Substitutions in a minibinder against a phage gp6-like head-tail connector protein

Target, phage gp6-like head-tail connector protein: MIVPLADLKVHLRVDHDAEDWLITNIGLAAELRVRNWIGRPIYAAAEDLPPATDPRYNRYQMVADEAIIVAIMQLADRMYQQRSGEGDSQGDAVPPRTVRDLLSGYRVFFPAPEAGEGW

Starting binder: SEAERARNIAEFARRLESKSRSHKRELLAAFEEMVAYIREQERLGLFSGEEREFYRDVKEIQEGMIAALRRSLAQ

Every structure and binding outcome below is a computed prediction, with no affinity measurement behind it.

1. Changing Phe31 to Met and Met34 to Ile in the binder's second helix was predicted to be very damaging. Phe31 had rested against the target's Ile26 and Ala29, and Met34 against its Leu28 and Leu32. The mutant could not be placed reliably on the target. Losing a flat ring or adding a branch near the backbone might have spoiled this hydrophobic fit. The starting design remained the incumbent.

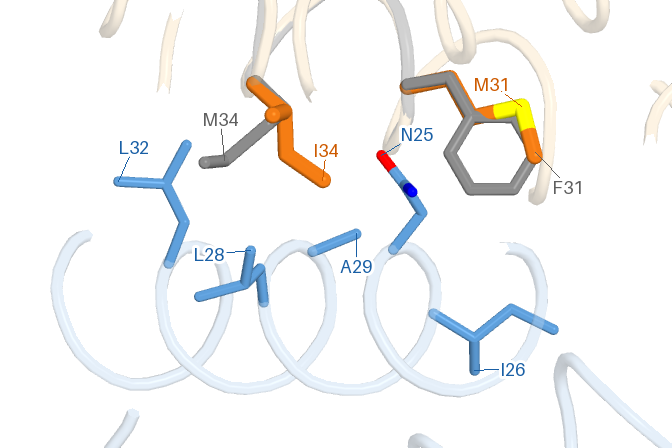
Phe31 to Met and Met34 to Ile, overlaid on the earlier pose near target Asn25, Ile26, Leu28, Ala29 and Leu32, with old side chains gray, new ones orange and target residues blue. Each close-up shows one of several predicted models, with close polar atoms joined by dashes; the text follows the consensus of the predictions, so the two can differ.

2. Ala29 to Ser in the second helix, with Glu60 to Ile in the third, was expected to enhance affinity. Ser29 kept alanine's contact with the target's Asp92, and its hydroxyl added a hydrogen bond to the target's Arg33. Position 60 had no consistent target contact in either form. Elsewhere, binder Glu4 met target Trp21, and binder Ser18 hydrogen-bonded to target Gln82. A hydroxyl plausibly suited the charged surroundings of position 29, although neither substitution was tested alone. This mutant became the incumbent.

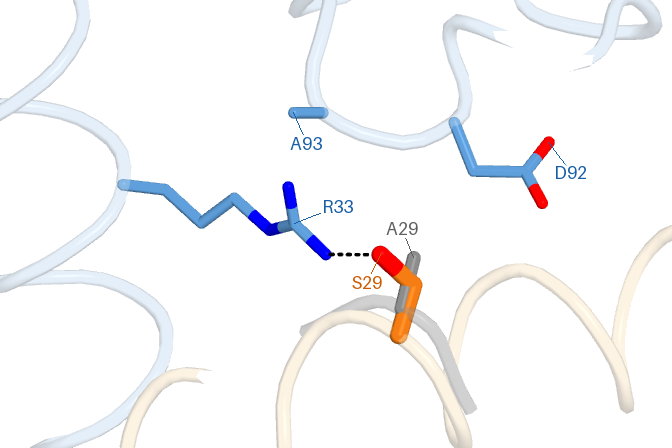
Ala29 to Ser, beside target Arg33, Asp92 and Ala93.

3. For Phe12 to Val in the first helix and His23 to Ser in the second, the predicted effect was strongly negative. Val12 still touched the target's Leu22, but Ser23 lay against target Gln82 without histidine's hydrogen bond to the backbone of target Arg78. The binder shifted, and its Asn8 lost contact with target Ala18 and Glu19. Either smaller side chain may have been too short to hold the earlier pose.

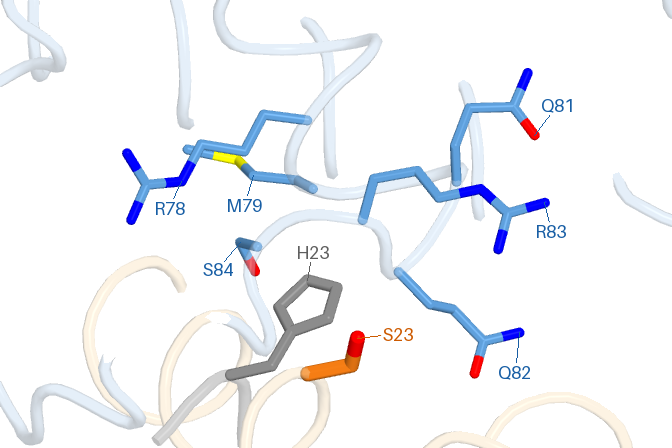
His23 to Ser, with target Arg78, Met79 and Gln81 through Ser84.

4. Lys19 to Tyr, in the loop after the first helix, was predicted to be harmless. The lysine had only grazed the target's Met79, Tyr80 and Gln82, whereas the tyrosine leaned on Gln82 and hydrogen-bonded to the Tyr80 backbone. These closer contacts brought no clear benefit, so the incumbent kept its lysine.

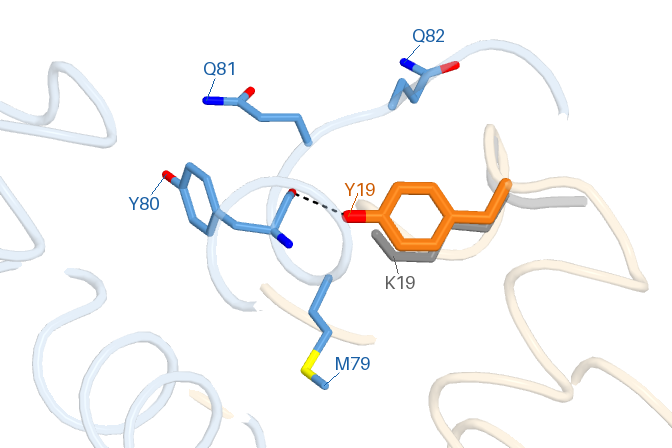
Lys19 to Tyr, near target Met79, Tyr80, Gln81 and Gln82.

5. The mutant carrying Glu26 to Asp in the second helix and Val58 to Leu in the third was expected to reduce affinity sharply. Glu26 had lain along the target's Arg78 and formed a salt bridge with it. The shorter aspartate lost that bridge and sat near the target's Asp92, another negative charge. Leu58 touched target Leu28 just as valine had. The unfavorable charge pairing was the more visible problem, though the bulkier leucine may have contributed.

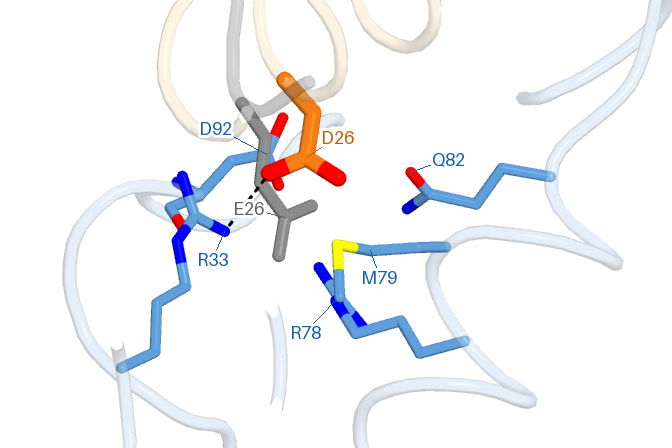
Glu26 to Asp, with target Arg33, Arg78, Met79, Gln82 and Asp92.

6. Glu51 to Leu, in the third helix, was predicted to be highly harmful. The glutamate had formed a salt bridge with the target's Arg56, while leucine found no lasting partner. Binder Arg15 also lost its hydrogen bond to the backbone of target Tyr80. As a lone substitution, this suggested that the negative charge helped to position the binder.

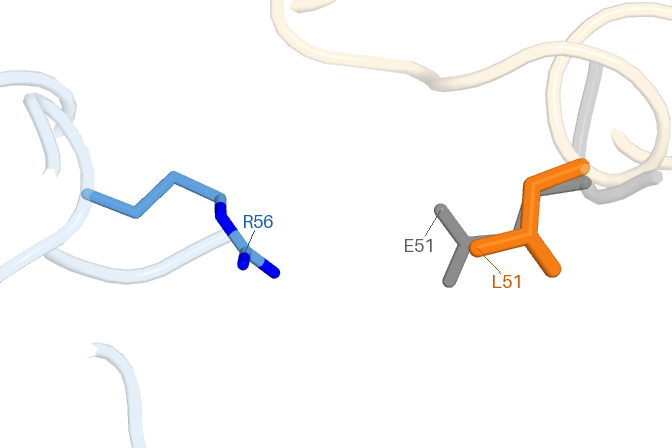
Glu51 to Leu, opposite target Arg56.

7. With Phe31 to Tyr in the second helix, the predicted effect was severely negative. Phenylalanine had fitted against the target's Ile26 and Ala29, but the mutant yielded no trustworthy binding pose. Tyrosine adds only a hydroxyl, so the site probably lacked room or a polar partner for it. Together with mutant 1, this pointed to a site selective for phenylalanine's shape and nonpolar character.

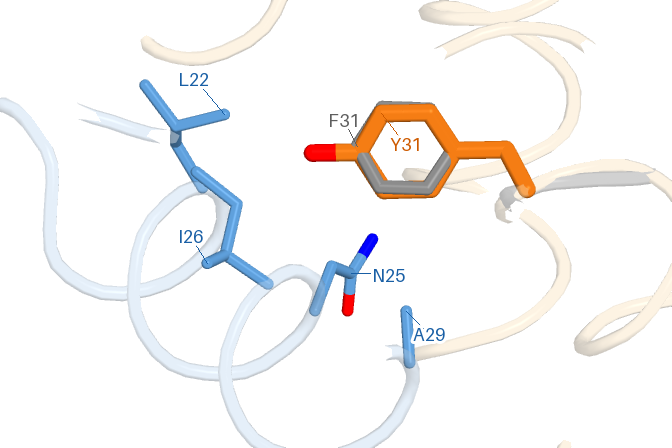
Phe31 to Tyr, overlaid on the earlier pose near target Leu22, Asn25, Ile26 and Ala29.

8. Arg5 to Tyr, early in the first helix, was predicted to be advantageous. Both side chains lay against the target's Trp21. A rigid aromatic ring may have matched the tryptophan's surface better than a flexible, charged arginine did. The mutant took over as the incumbent.

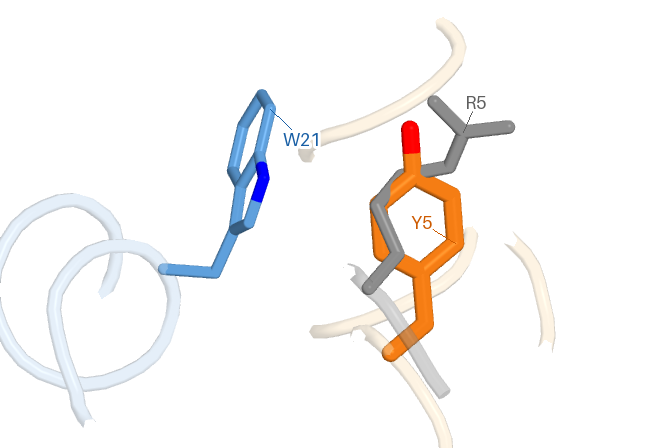
Arg5 to Tyr, next to target Trp21.

9. Ser48 to Thr, in the loop before the third helix, and Leu69 to Ala, within that helix, were predicted to be tolerated together. Neither position engaged the target consistently before or after, which probably explained the lack of change. The incumbent stood.

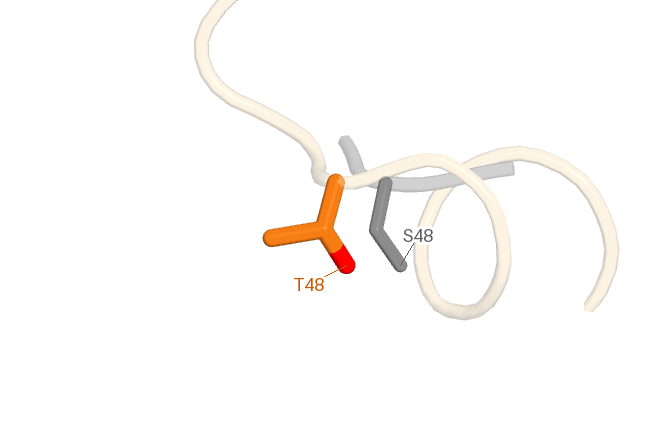
Ser48 to Thr, with no target residue near enough to draw.

10. Combining Glu33 to Leu in the second helix with Val58 to Tyr in the third was expected to reduce affinity greatly. Binder Glu33 had made a salt bridge to target Arg33 and a hydrogen bond to target Asn36, and leucine traded these for contact with target Leu32. Val58 had touched the target's Leu28, while tyrosine also spread over its Trp21, Thr24 and Asn25, hydrogen-bonding to the last. Binder Asn8 meanwhile lost its hold on target Glu19 and Leu22. The added contacts apparently could not offset the missing charge pair, crowding by the ring, or both.

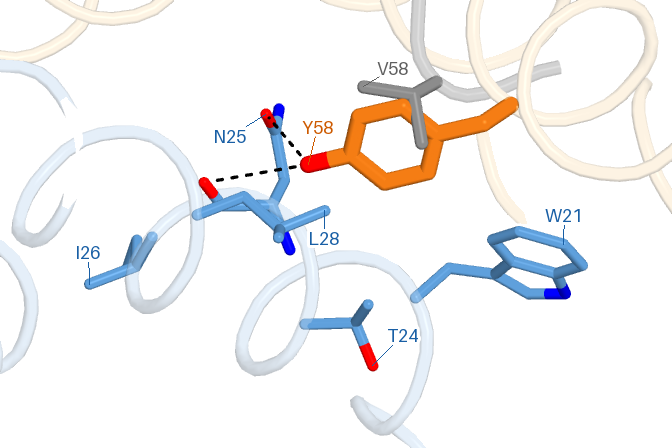
Val58 to Tyr, among target Trp21, Thr24, Asn25, Ile26 and Leu28.

11. Glu4 to Asp and Arg15 to Glu, both in the first helix, were predicted to be very harmful. Asp4 no longer reached the target's Trp21. Arg15 had formed a salt bridge with the target's Glu19, hydrogen-bonded to its Tyr80, and packed against Tyr80 and Gln82. Glu15 gave up all of this and put a negative charge near target Glu19, and the binder moved. Charge reversal was the likelier cause, though it was not isolated.

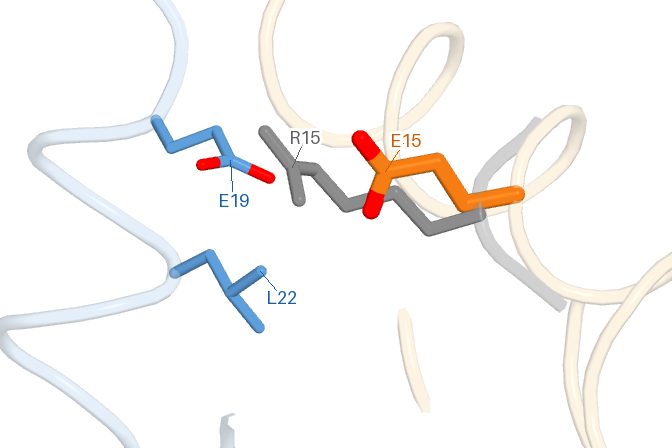
Arg15 to Glu, with the old binder overlaid on the new pose near target Glu19 and Leu22.

12. Glu4 to Met, at the start of the first helix, had a negative predicted effect. Methionine touched the target's Trp21 as glutamate had, and binder Met65 gained contact with target Leu22. However, binder Arg15 lost its hydrogen bonds and packing with target Tyr80. That distant loss may have mattered, but the contacts at position 4 did not explain it.

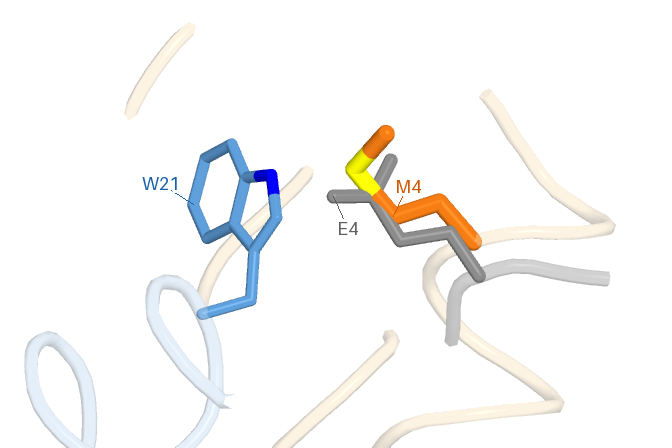
Glu4 to Met, beside target Trp21.

13. For Arg7 to Thr in the first helix, the predicted effect was neutral. Neither residue held a stable contact with the target, so this long, positive side chain seemed dispensable. The substitution was not carried forward.

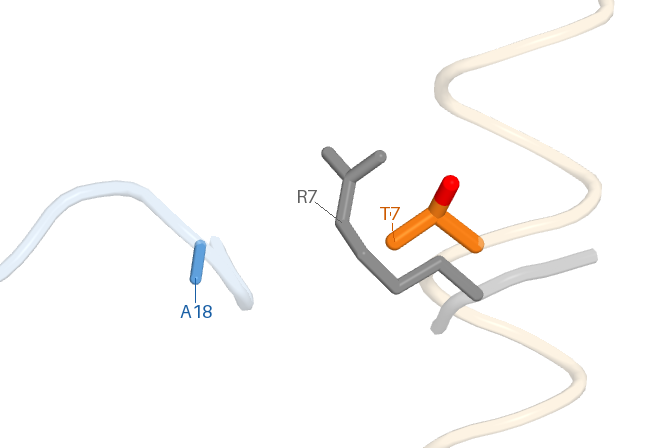
Arg7 to Thr, with target Ala18.

14. Tyr5 to His in the first helix, paired with Met34 to Trp in the second, was expected to reduce affinity. His5 stayed against the target's Trp21 with a smaller, more polar ring. Trp34 kept methionine's contacts with target Leu28 and Leu32 and added target Ala29, while binder Gln62 lost its hydrogen bond to the backbone of target Asn25. The bulky tryptophan may have disturbed nearby packing, or histidine may have been a poorer partner than tyrosine.

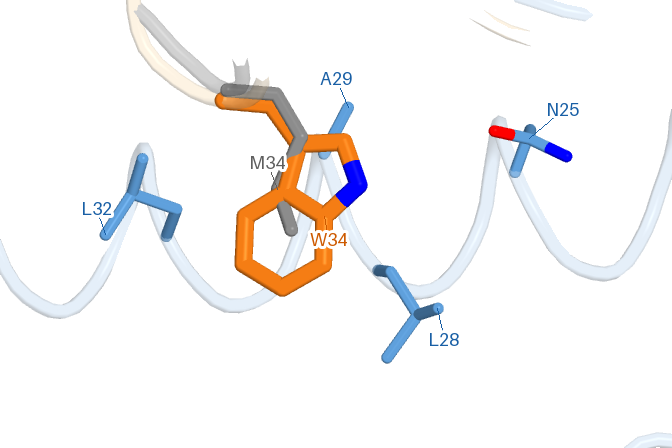
Met34 to Trp, facing target Asn25, Leu28, Ala29 and Leu32.

15. The predicted effect of Glu4 to Asp in the first helix plus Glu51 to Met in the third was strongly negative. Asp4 again fell away from the target's Trp21, and Met51 could not replace the salt bridge to its Arg56. The pose changed, and binder Arg15 lost its hydrogen bonds to target Tyr80. This agreed with mutant 6 in suggesting that a hydrophobic side chain could not stand in for the acid at position 51.

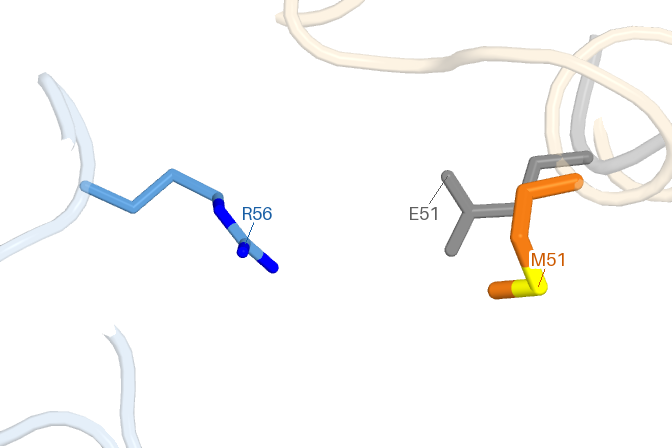
Glu51 to Met, opposite target Arg56.

16. Leu27 to Ala, in the second helix, was predicted to be severely damaging. Leucine had packed against the target's Met79, which alanine scarcely reached. Binder Arg15 and His23 lost their hydrogen bonds to the backbones of target Tyr80 and Arg78, respectively, and binder Leu46 left target Arg56. Leucine's hydrophobic bulk therefore seemed to support the interface well beyond its own contact.

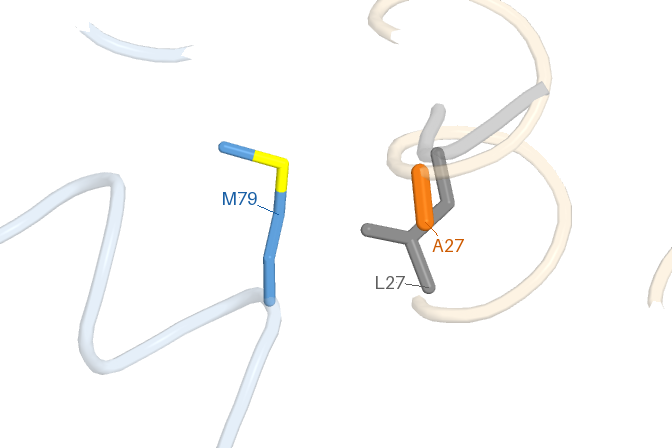
Leu27 to Ala, next to target Met79.

17. Met34 to Leu in the second helix and Asp57 to Ser in the third were together predicted to be helpful. Leu34 retained the target's Leu28 and Leu32 and also met its Ala29, while Ser57 gave up aspartate's contact with target Trp21. Binder Glu4 and Tyr5 left that tryptophan too, but binder Asn8 gained a hydrogen bond to it, and binder Arg15 reached target Leu22. Tryptophan at position 34 had touched the same residues, so any benefit from leucine presumably lay in its compact fit. Removing a charge beside target Trp21 might also have helped. Both substitutions entered the incumbent.

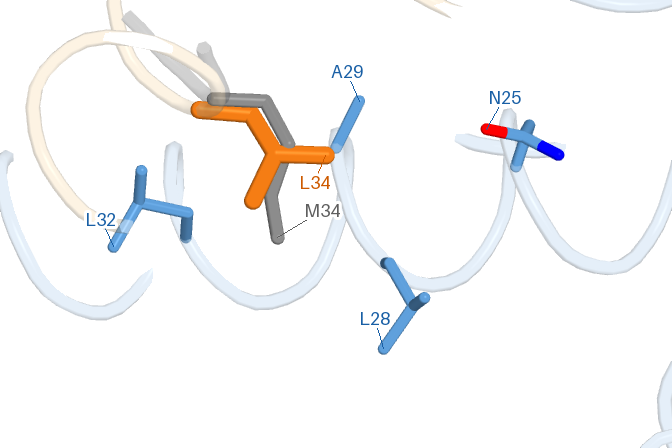
Met34 to Leu, facing target Asn25, Leu28, Ala29 and Leu32.

18. Asn8 to Leu in the first helix, with Leu34 to Tyr in the second, was expected to reduce affinity substantially. Leu8 still touched the target's Trp21 but could not hydrogen-bond to it. Tyr34 contacted target Leu28, Ala29 and Leu32 as leucine had, yet the binder shifted and its Arg15 pulled away from target Leu22 and Tyr80. The missing hydrogen bond or the larger ring could have been responsible.

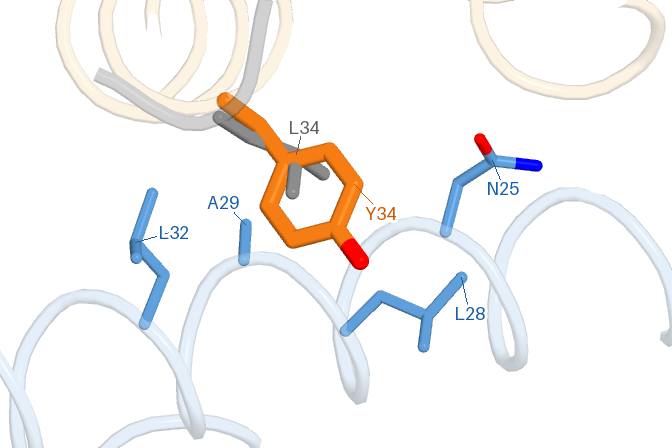
Leu34 to Tyr, facing target Asn25, Leu28, Ala29 and Leu32.

19. Ser22 to Val and Arg25 to Lys, early in the second helix, were predicted to be tolerated. Serine had brushed the target's Glu86, and valine brushed its Ser89 instead. Lysine kept the positive charge but touched target Asp92 more lightly than arginine had. Binder Lys19 and His23 gained hydrogen bonds to target Met79 and Arg78, respectively, with no net advantage, and the incumbent was retained.

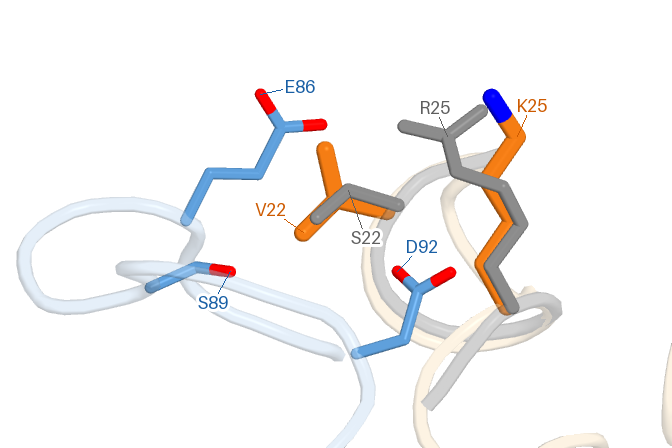
Ser22 to Val and Arg25 to Lys, near target Glu86, Ser89 and Asp92.

The best design overall was mutant 17, which carried Arg5 to Tyr, Ala29 to Ser, Met34 to Leu, Asp57 to Ser and Glu60 to Ile. It was predicted to bind far better than the starting design, with a confidently modelled interface.

Final binder: SEAEYARNIAEFARRLESKSRSHKRELLSAFEELVAYIREQERLGLFSGEEREFYRSVKIIQEGMIAALRRSLAQ

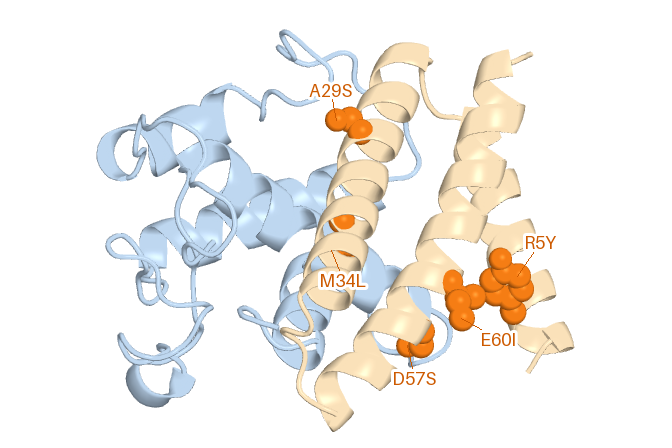
The whole final complex, with the target pale blue, the binder pale orange and side chains that differ from the start shown as orange spheres.

Against this target, the predictions favored a closely fitted hydrophobic center on the binder's second helix: Leu27 against target Met79, Phe31 against target Ala29, and a medium-sized aliphatic residue, Leu34, against target Leu28, Ala29 and Leu32. Binder Val58 adjoined this patch. They disfavored shrinking position 27 or adding a hydroxyl at 31, and, less conclusively because the substitutions were paired, rings at 34 or larger residues at 58.

Around that center, they favored complementary charges with enough reach: binder Arg15 for target Glu19, binder Glu26 for target Arg78, and binder Glu33 for target Arg33. Binder Glu51 also appeared worth keeping, although its bridge to target Arg56 was not among the final contacts. Polar binder side chains completed the fit, with Asn8, His23, Ser29 and Gln62 hydrogen-bonding to target Trp21, Arg78, Arg33 and Asn25, respectively. Tyrosine was preferred to arginine at binder position 5, though its contact with target Trp21 did not persist.

The predictions argued against placing binder acids beside target Glu19 or Asp92, and against trading salt bridges for hydrophobic side chains. Extra contacts alone were a poor guide, and several disfavored mutants loosened binder Arg15 from target Tyr80 even when the substitution lay elsewhere.